# A Minibinder for a GreA/GreB C-Terminal Domain Protein

The surface covered by the binder spanned helices, strands and loops, mixing hydrophobic side chains with charged groups and exposed backbone. It belonged to a bacterial transcription elongation factor GreA/GreB C-terminal domain-containing protein.

Target sequence: MSVAFRRDGDEEHLEPKFEIPIPPGPNRVTARGLRLIGETIDALEKQIAAGGEEAAINALKRDLRYWQTRQITAELMPVPTGETVEFGTTVTFALGGRERTLSIVGDDEADPTNHRIAFSAPLARAMIGAEAAEWVAFNGKEDAIEVLKISATEAD

The starting design was a helical minibinder of 87 residues: MDKEELEELIEEVENLEKELDEEMTKKLIEFLEKKGDEDVFFFYIENRGQIGQIKNNIKLMSEESRKKFLKILKRFKKYYKEFVKEN

All structures and binding effects described here were computed, and none was measured. Each candidate was made by substitution in the template, the best binder up to that point, and was compared with it.

## 1. I45V

Ile45, in the binder's third helix, rested against target Leu123 and Phe138. Shortening it to valine made no appreciable predicted difference, and the template stayed. Val45 lost the leucine but still reached the phenylalanine, suggesting that a slightly smaller hydrophobic group sufficed.

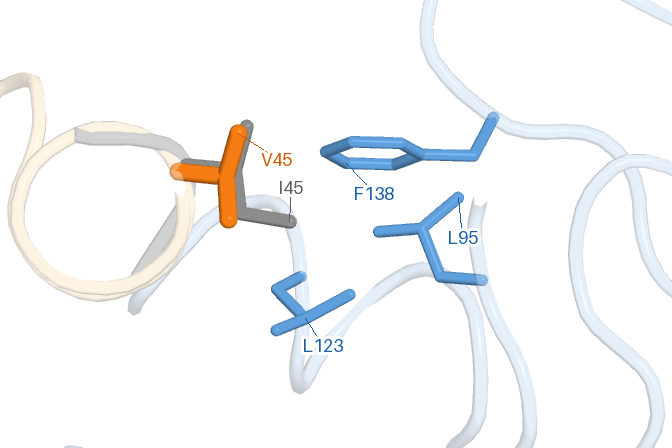
I45V, with the old side chain in gray, the new one in orange, and target Leu95, Leu123 and Phe138 in blue. These views use one predicted model apiece and draw its polar contacts as dashes; the discussion ignores those that don't recur across predictions.

## 2. K59R

In the fourth helix, binder Lys59 formed a salt bridge with target Asp63. The arginine candidate ran level with the template in silico and was set aside. Arg59 only grazed target Asp63 and Trp67, so the original bridge probably contributed little.

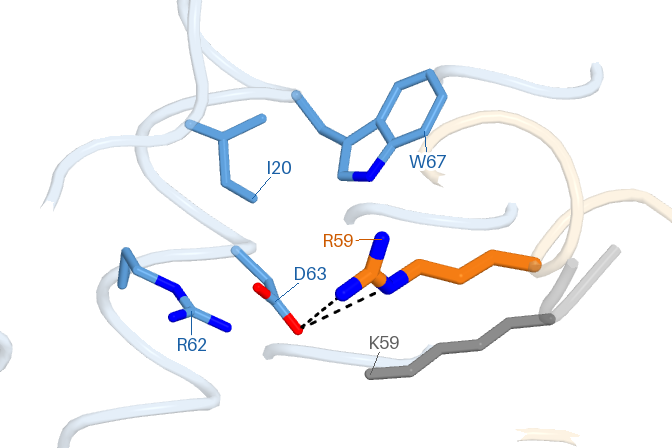
K59R beside target Asp63 and Trp67.

## 3. I45S

Serine replaced binder Ile45, the neighbor of target Leu123 and Phe138. The result was a predicted loss. Ser45 scarcely reached either residue, and unlike valine it was probably too small and polar to cover this hydrophobic patch.

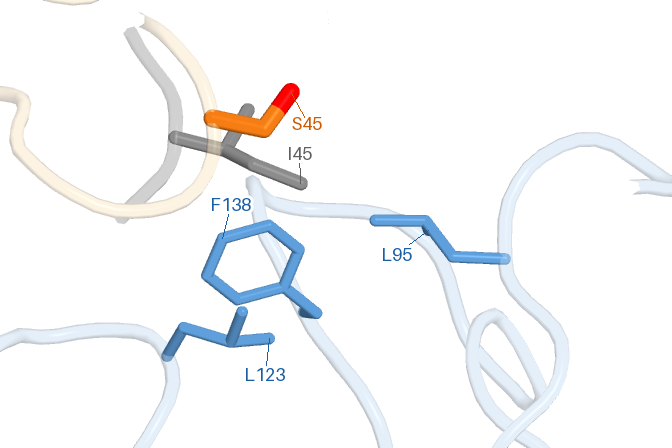
I45S with target Leu95, Leu123 and Phe138.

## 4. K26S+E46D

Binder Lys26, in the second helix, lay against target Asn139 and made a backbone hydrogen bond to it. Binder Glu46, in the third, formed a salt bridge with target Arg100 and touched target Leu102 and Ile117. This candidate underperformed in silico.

Ser26 hardly met the asparagine, while Asp46 kept the bridge but lost the leucine. Nearby hydrophobic contacts also thinned, which may explain the loss, although neither substitution was tested alone.

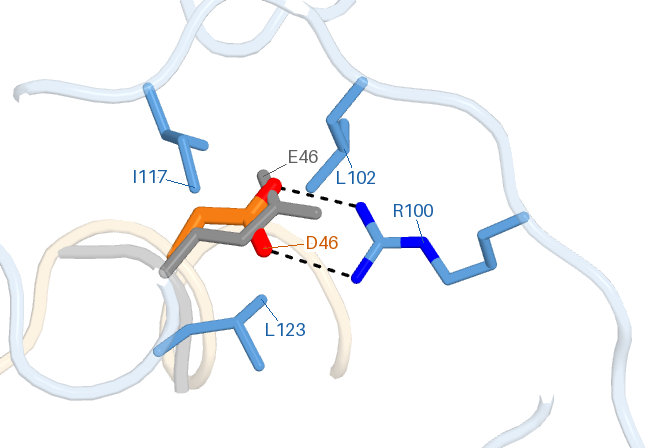
E46D among target Arg100, Leu102 and Ile117.

## 5. N57R

Asn57, in the binder's fourth helix, hydrogen-bonded to the backbone of target Asp108 and Ala110. Arginine left predicted binding about the same and was not kept. It still leaned on target Asp108, but those hydrogen bonds disappeared. The contacts did not explain why this cost so little.

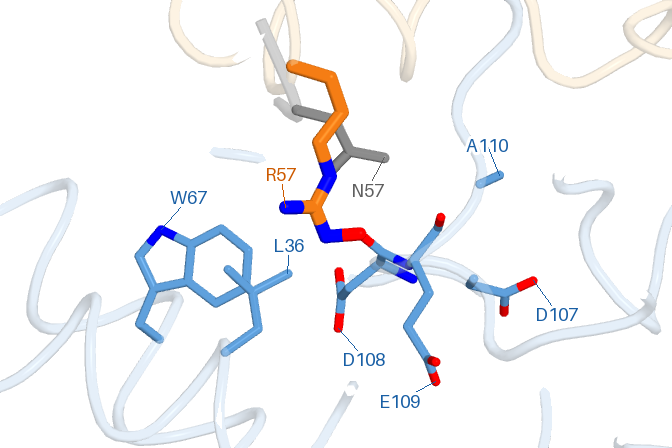
N57R near target Asp107, Asp108 and Ala110.

## 6. F41W+F42Q

In the third helix, binder Phe41 touched target Leu95, and binder Phe42 touched target Phe93, Arg98 and Arg100. Replacing both brought a predicted loss.

Trp41 covered target Leu95 and Arg100, Gln42 hydrogen-bonded to target His115, and the salt bridge to target Arg100 passed from binder Glu46 to Glu38. Either added bulk at position 41 or the missing ring at 42 could have been responsible.

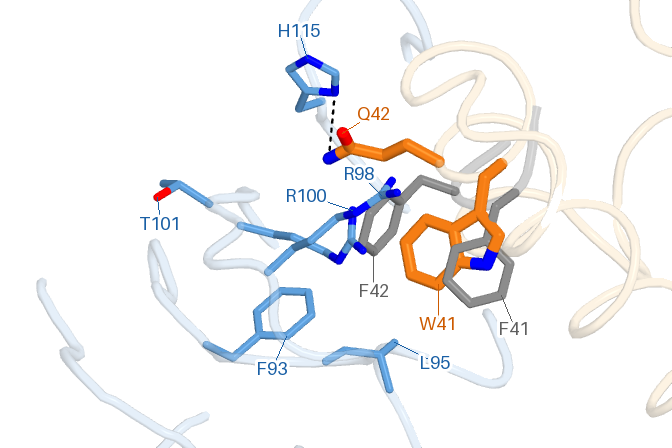
F41W+F42Q with target Leu95, Arg100 and His115.

## 7. E46V

Valine took the place of binder Glu46, which paired with target Arg100 and lay against target Leu102 and Ile117. A large predicted loss followed.

Val46 retained only the isoleucine contact, and binder Lys26, Phe41 and Phe42 all lost packing. Because binder Glu38 took up the bridge to the arginine, charge alone was an unlikely explanation. A nonpolar, beta-branched side chain may have fitted this helical site poorly.

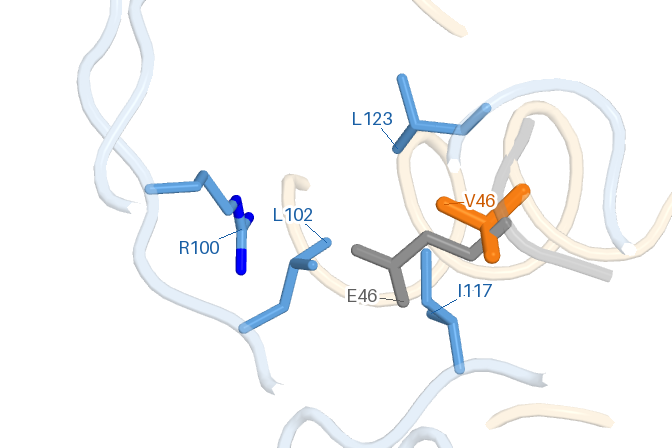
E46V facing target Arg100, Leu102 and Ile117.

## 8. N47D+F69R

Binder Asn47, in the third helix, brushed target Pro112, while binder Phe69, in the fifth, sat against it. The double substitution underperformed the template in silico.

Asp47 now packed against the proline, but Arg69 made little contact, and hydrogen bonds to target Thr113 and the target Ser120 backbone vanished. Placing charges around a nonpolar ring was plausibly unfavorable, though the two effects could not be separated.

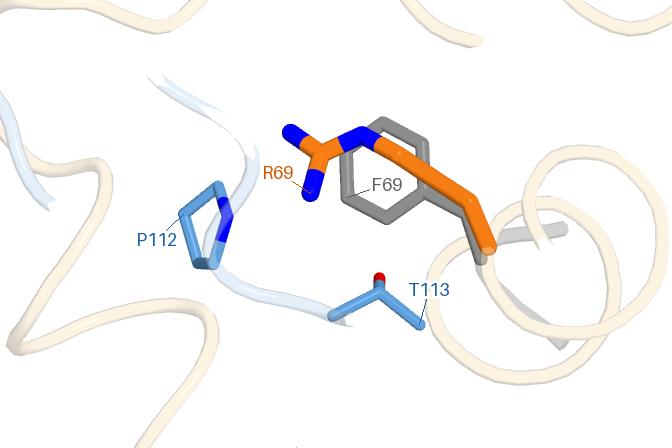
F69R beside target Pro112 and Thr113.

## 9. E33M

Glu33, in the binder's second helix, made a backbone hydrogen bond with target Arg98. Methionine proved neutral in silico and was not retained. The bond persisted, consistent with an interaction that did not need the acidic side chain.

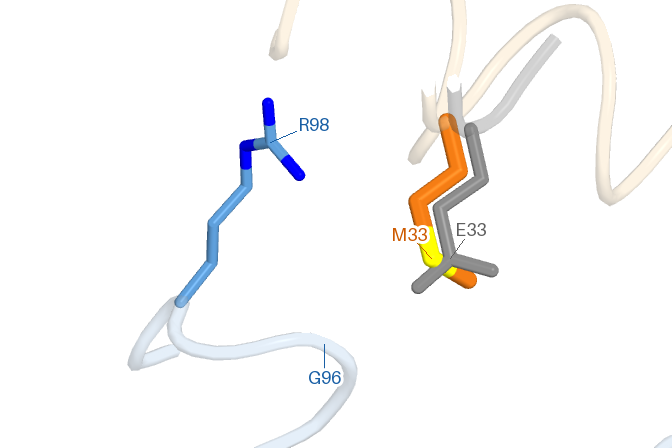
E33M near target Gly96 and Arg98.

## 10. E33Q

Binder Glu33, with its backbone link to target Arg98, next became glutamine. Predicted binding hardly moved, and the starting design remained the template. Gln33 lost the link and merely skimmed target Gly96, suggesting that this position was peripheral.

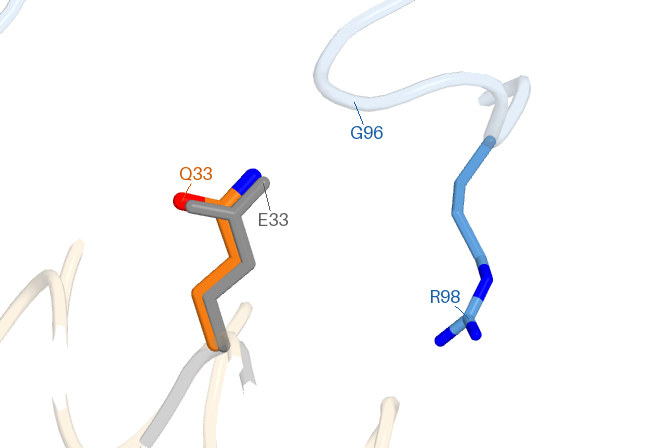
E33Q with target Gly96 and Arg98.

## 11. F69L

Leucine replaced binder Phe69, whose ring lay on target Pro112. This candidate outperformed the template in silico and took its place.

Leu69 preserved the proline contact, and binder Lys68 newly reached target Thr113. A smaller side chain that remained hydrophobic may have let the fifth helix settle more comfortably against the target loop.

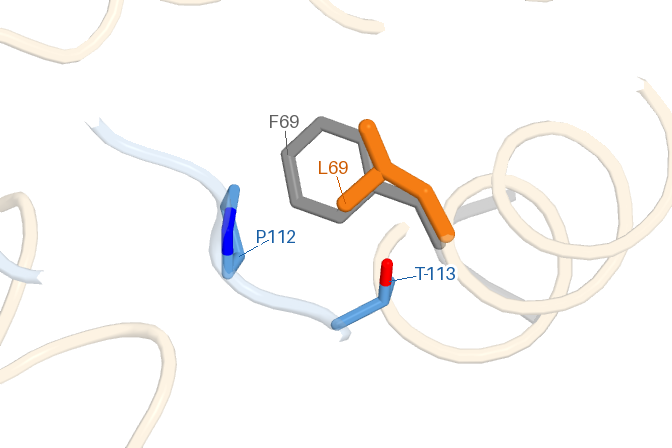
F69L next to target Pro112 and Thr113.

## 12. E46S

Binder Glu46, still bridging to target Arg100 and touching target Leu102 and Ile117, became serine. The substitution gave a predicted gain and joined F69L in the template.

Ser46 touched only the isoleucine, but its neighbors rearranged. Binder Glu38 bridged to the arginine, binder Phe41 packed against that same residue, and binder Phe42 shifted onto the leucine. Valine had also passed the bridge to Glu38, so serine's advantage probably lay in leaving room for the rings to repack.

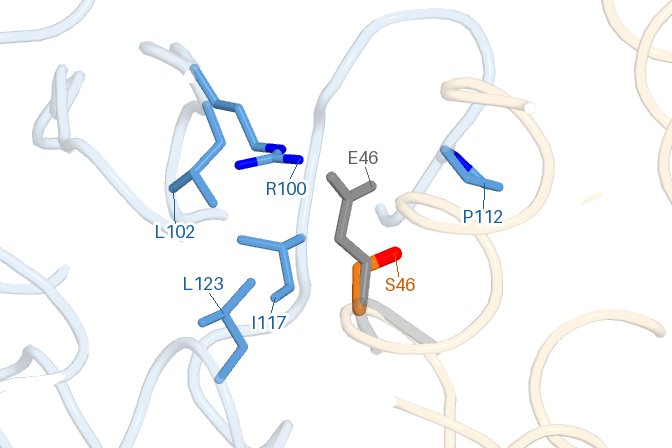
E46S among target Arg100, Leu102 and Ile117.

## 13. S46E+S65E

Binder Ser46 touched target Ile117, and binder Ser65, in the fifth helix, hydrogen-bonded to target Thr113 and Asn114. With glutamate at both positions, the candidate underperformed in silico.

Glu46 reclaimed target Arg100 and reversed the aromatic repacking, while Glu65 kept its hydrogen bond only to the asparagine. Undoing the previous gain likely contributed, leaving the separate effect of S65E uncertain.

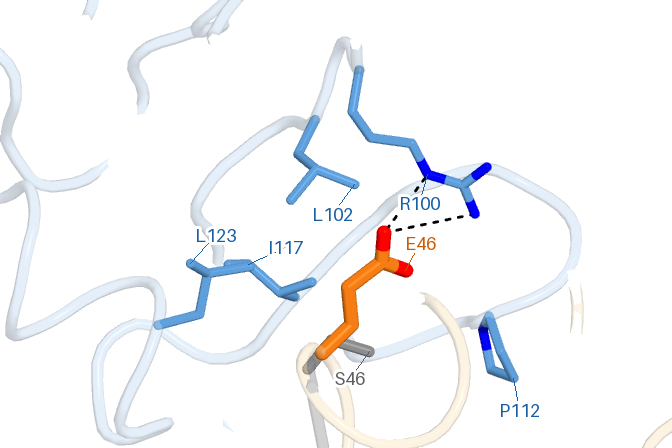
S46E with target Arg100, Leu102 and Ile117.

## 14. F42W

Binder Phe42 now nestled against target Leu102, Pro112 and His115. Enlarging it to tryptophan produced a large predicted loss.

Trp42 lay instead on target Phe93, Leu95 and Arg100. Binder Phe41 lost that arginine, and some fourth-helix contacts disappeared. The larger ring probably could not fit the space that phenylalanine had occupied.

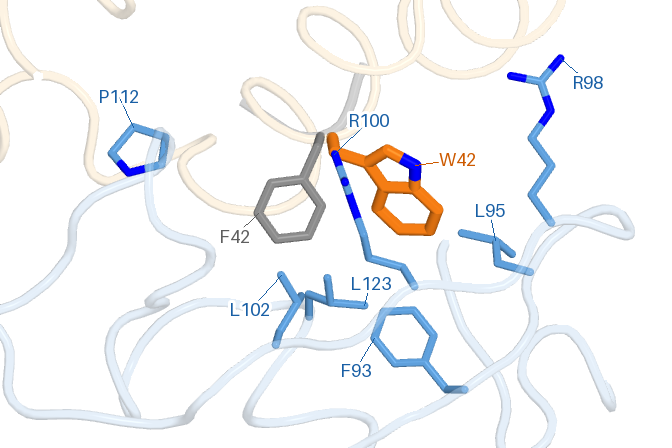
F42W amid target Phe93, Leu95, Arg100 and Leu102.

## 15. N56P+K59Q

In the fourth helix, binder Asn56 hydrogen-bonded to target Tyr66, while binder Lys59 paired with target Asp63 and touched target Trp67. Together the substitutions yielded a predicted gain, and both were kept.

Pro56 packed against target Ile20 and Tyr66, and Gln59 hydrogen-bonded to both the aspartate and the tryptophan. Binder Lys3 supplied a replacement salt bridge to the aspartate. Added nonpolar contact and new hydrogen bonds may both have helped, but neither substitution could be credited alone.

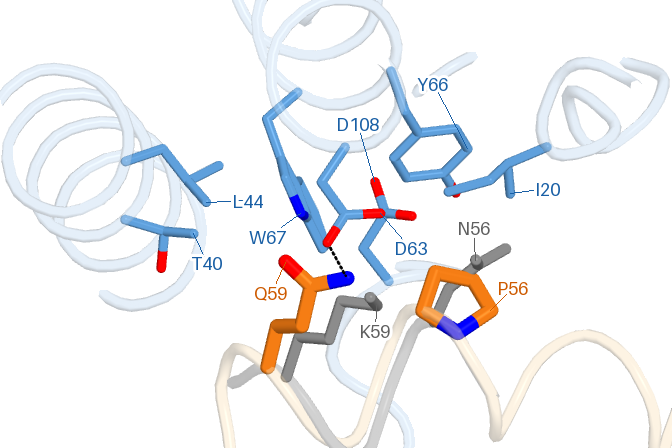
N56P+K59Q with target Ile20, Asp63, Tyr66 and Trp67.

## The final design and the target's preferences

The best design carried E46S+N56P+K59Q+F69L. It far outperformed the starting design in silico, and its interface was modelled with confidence.

Final sequence: MDKEELEELIEEVENLEKELDEEMTKKLIEFLEKKGDEDVFFFYISNRGQIGQIKPNIQLMSEESRKKLLKILKRFKKYYKEFVKEN

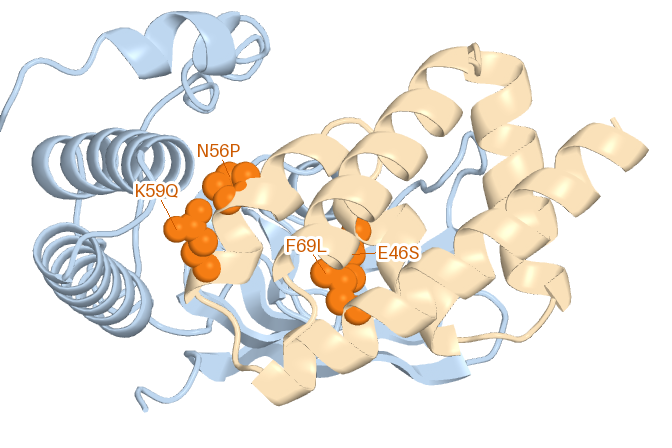
The final complex, with the target in pale blue, the binder in pale orange and the substituted side chains as orange spheres.

The predictions favored a hydrophobic face on the binder's third helix: phenylalanines at 41 and 42, against target Leu95 and Leu102 respectively, and isoleucine or valine at 45, against target Phe138. Beside them, a small polar serine did best at 46, with binder Glu38 pairing with target Arg98 and Arg100.

At the target loop around Pro112, the predictions preferred leucine at binder position 69, accompanied by a hydrogen-bonding serine at 65. Near target Tyr66 and Trp67, they favored binder Pro56 and Gln59 together. Binder Gln50 and Gln53 added hydrogen bonds and binder Leu60 added broad packing, although these three were never varied.

The choices to avoid in the binder, by prediction, were above all valine at 46 and tryptophan at 42, followed by serine at 45. The combinations F41W+F42Q, N47D+F69R, K26S+E46D and S46E+S65E were also disfavored. Overall, side-chain size and fit appeared to matter more than preserving any particular salt bridge.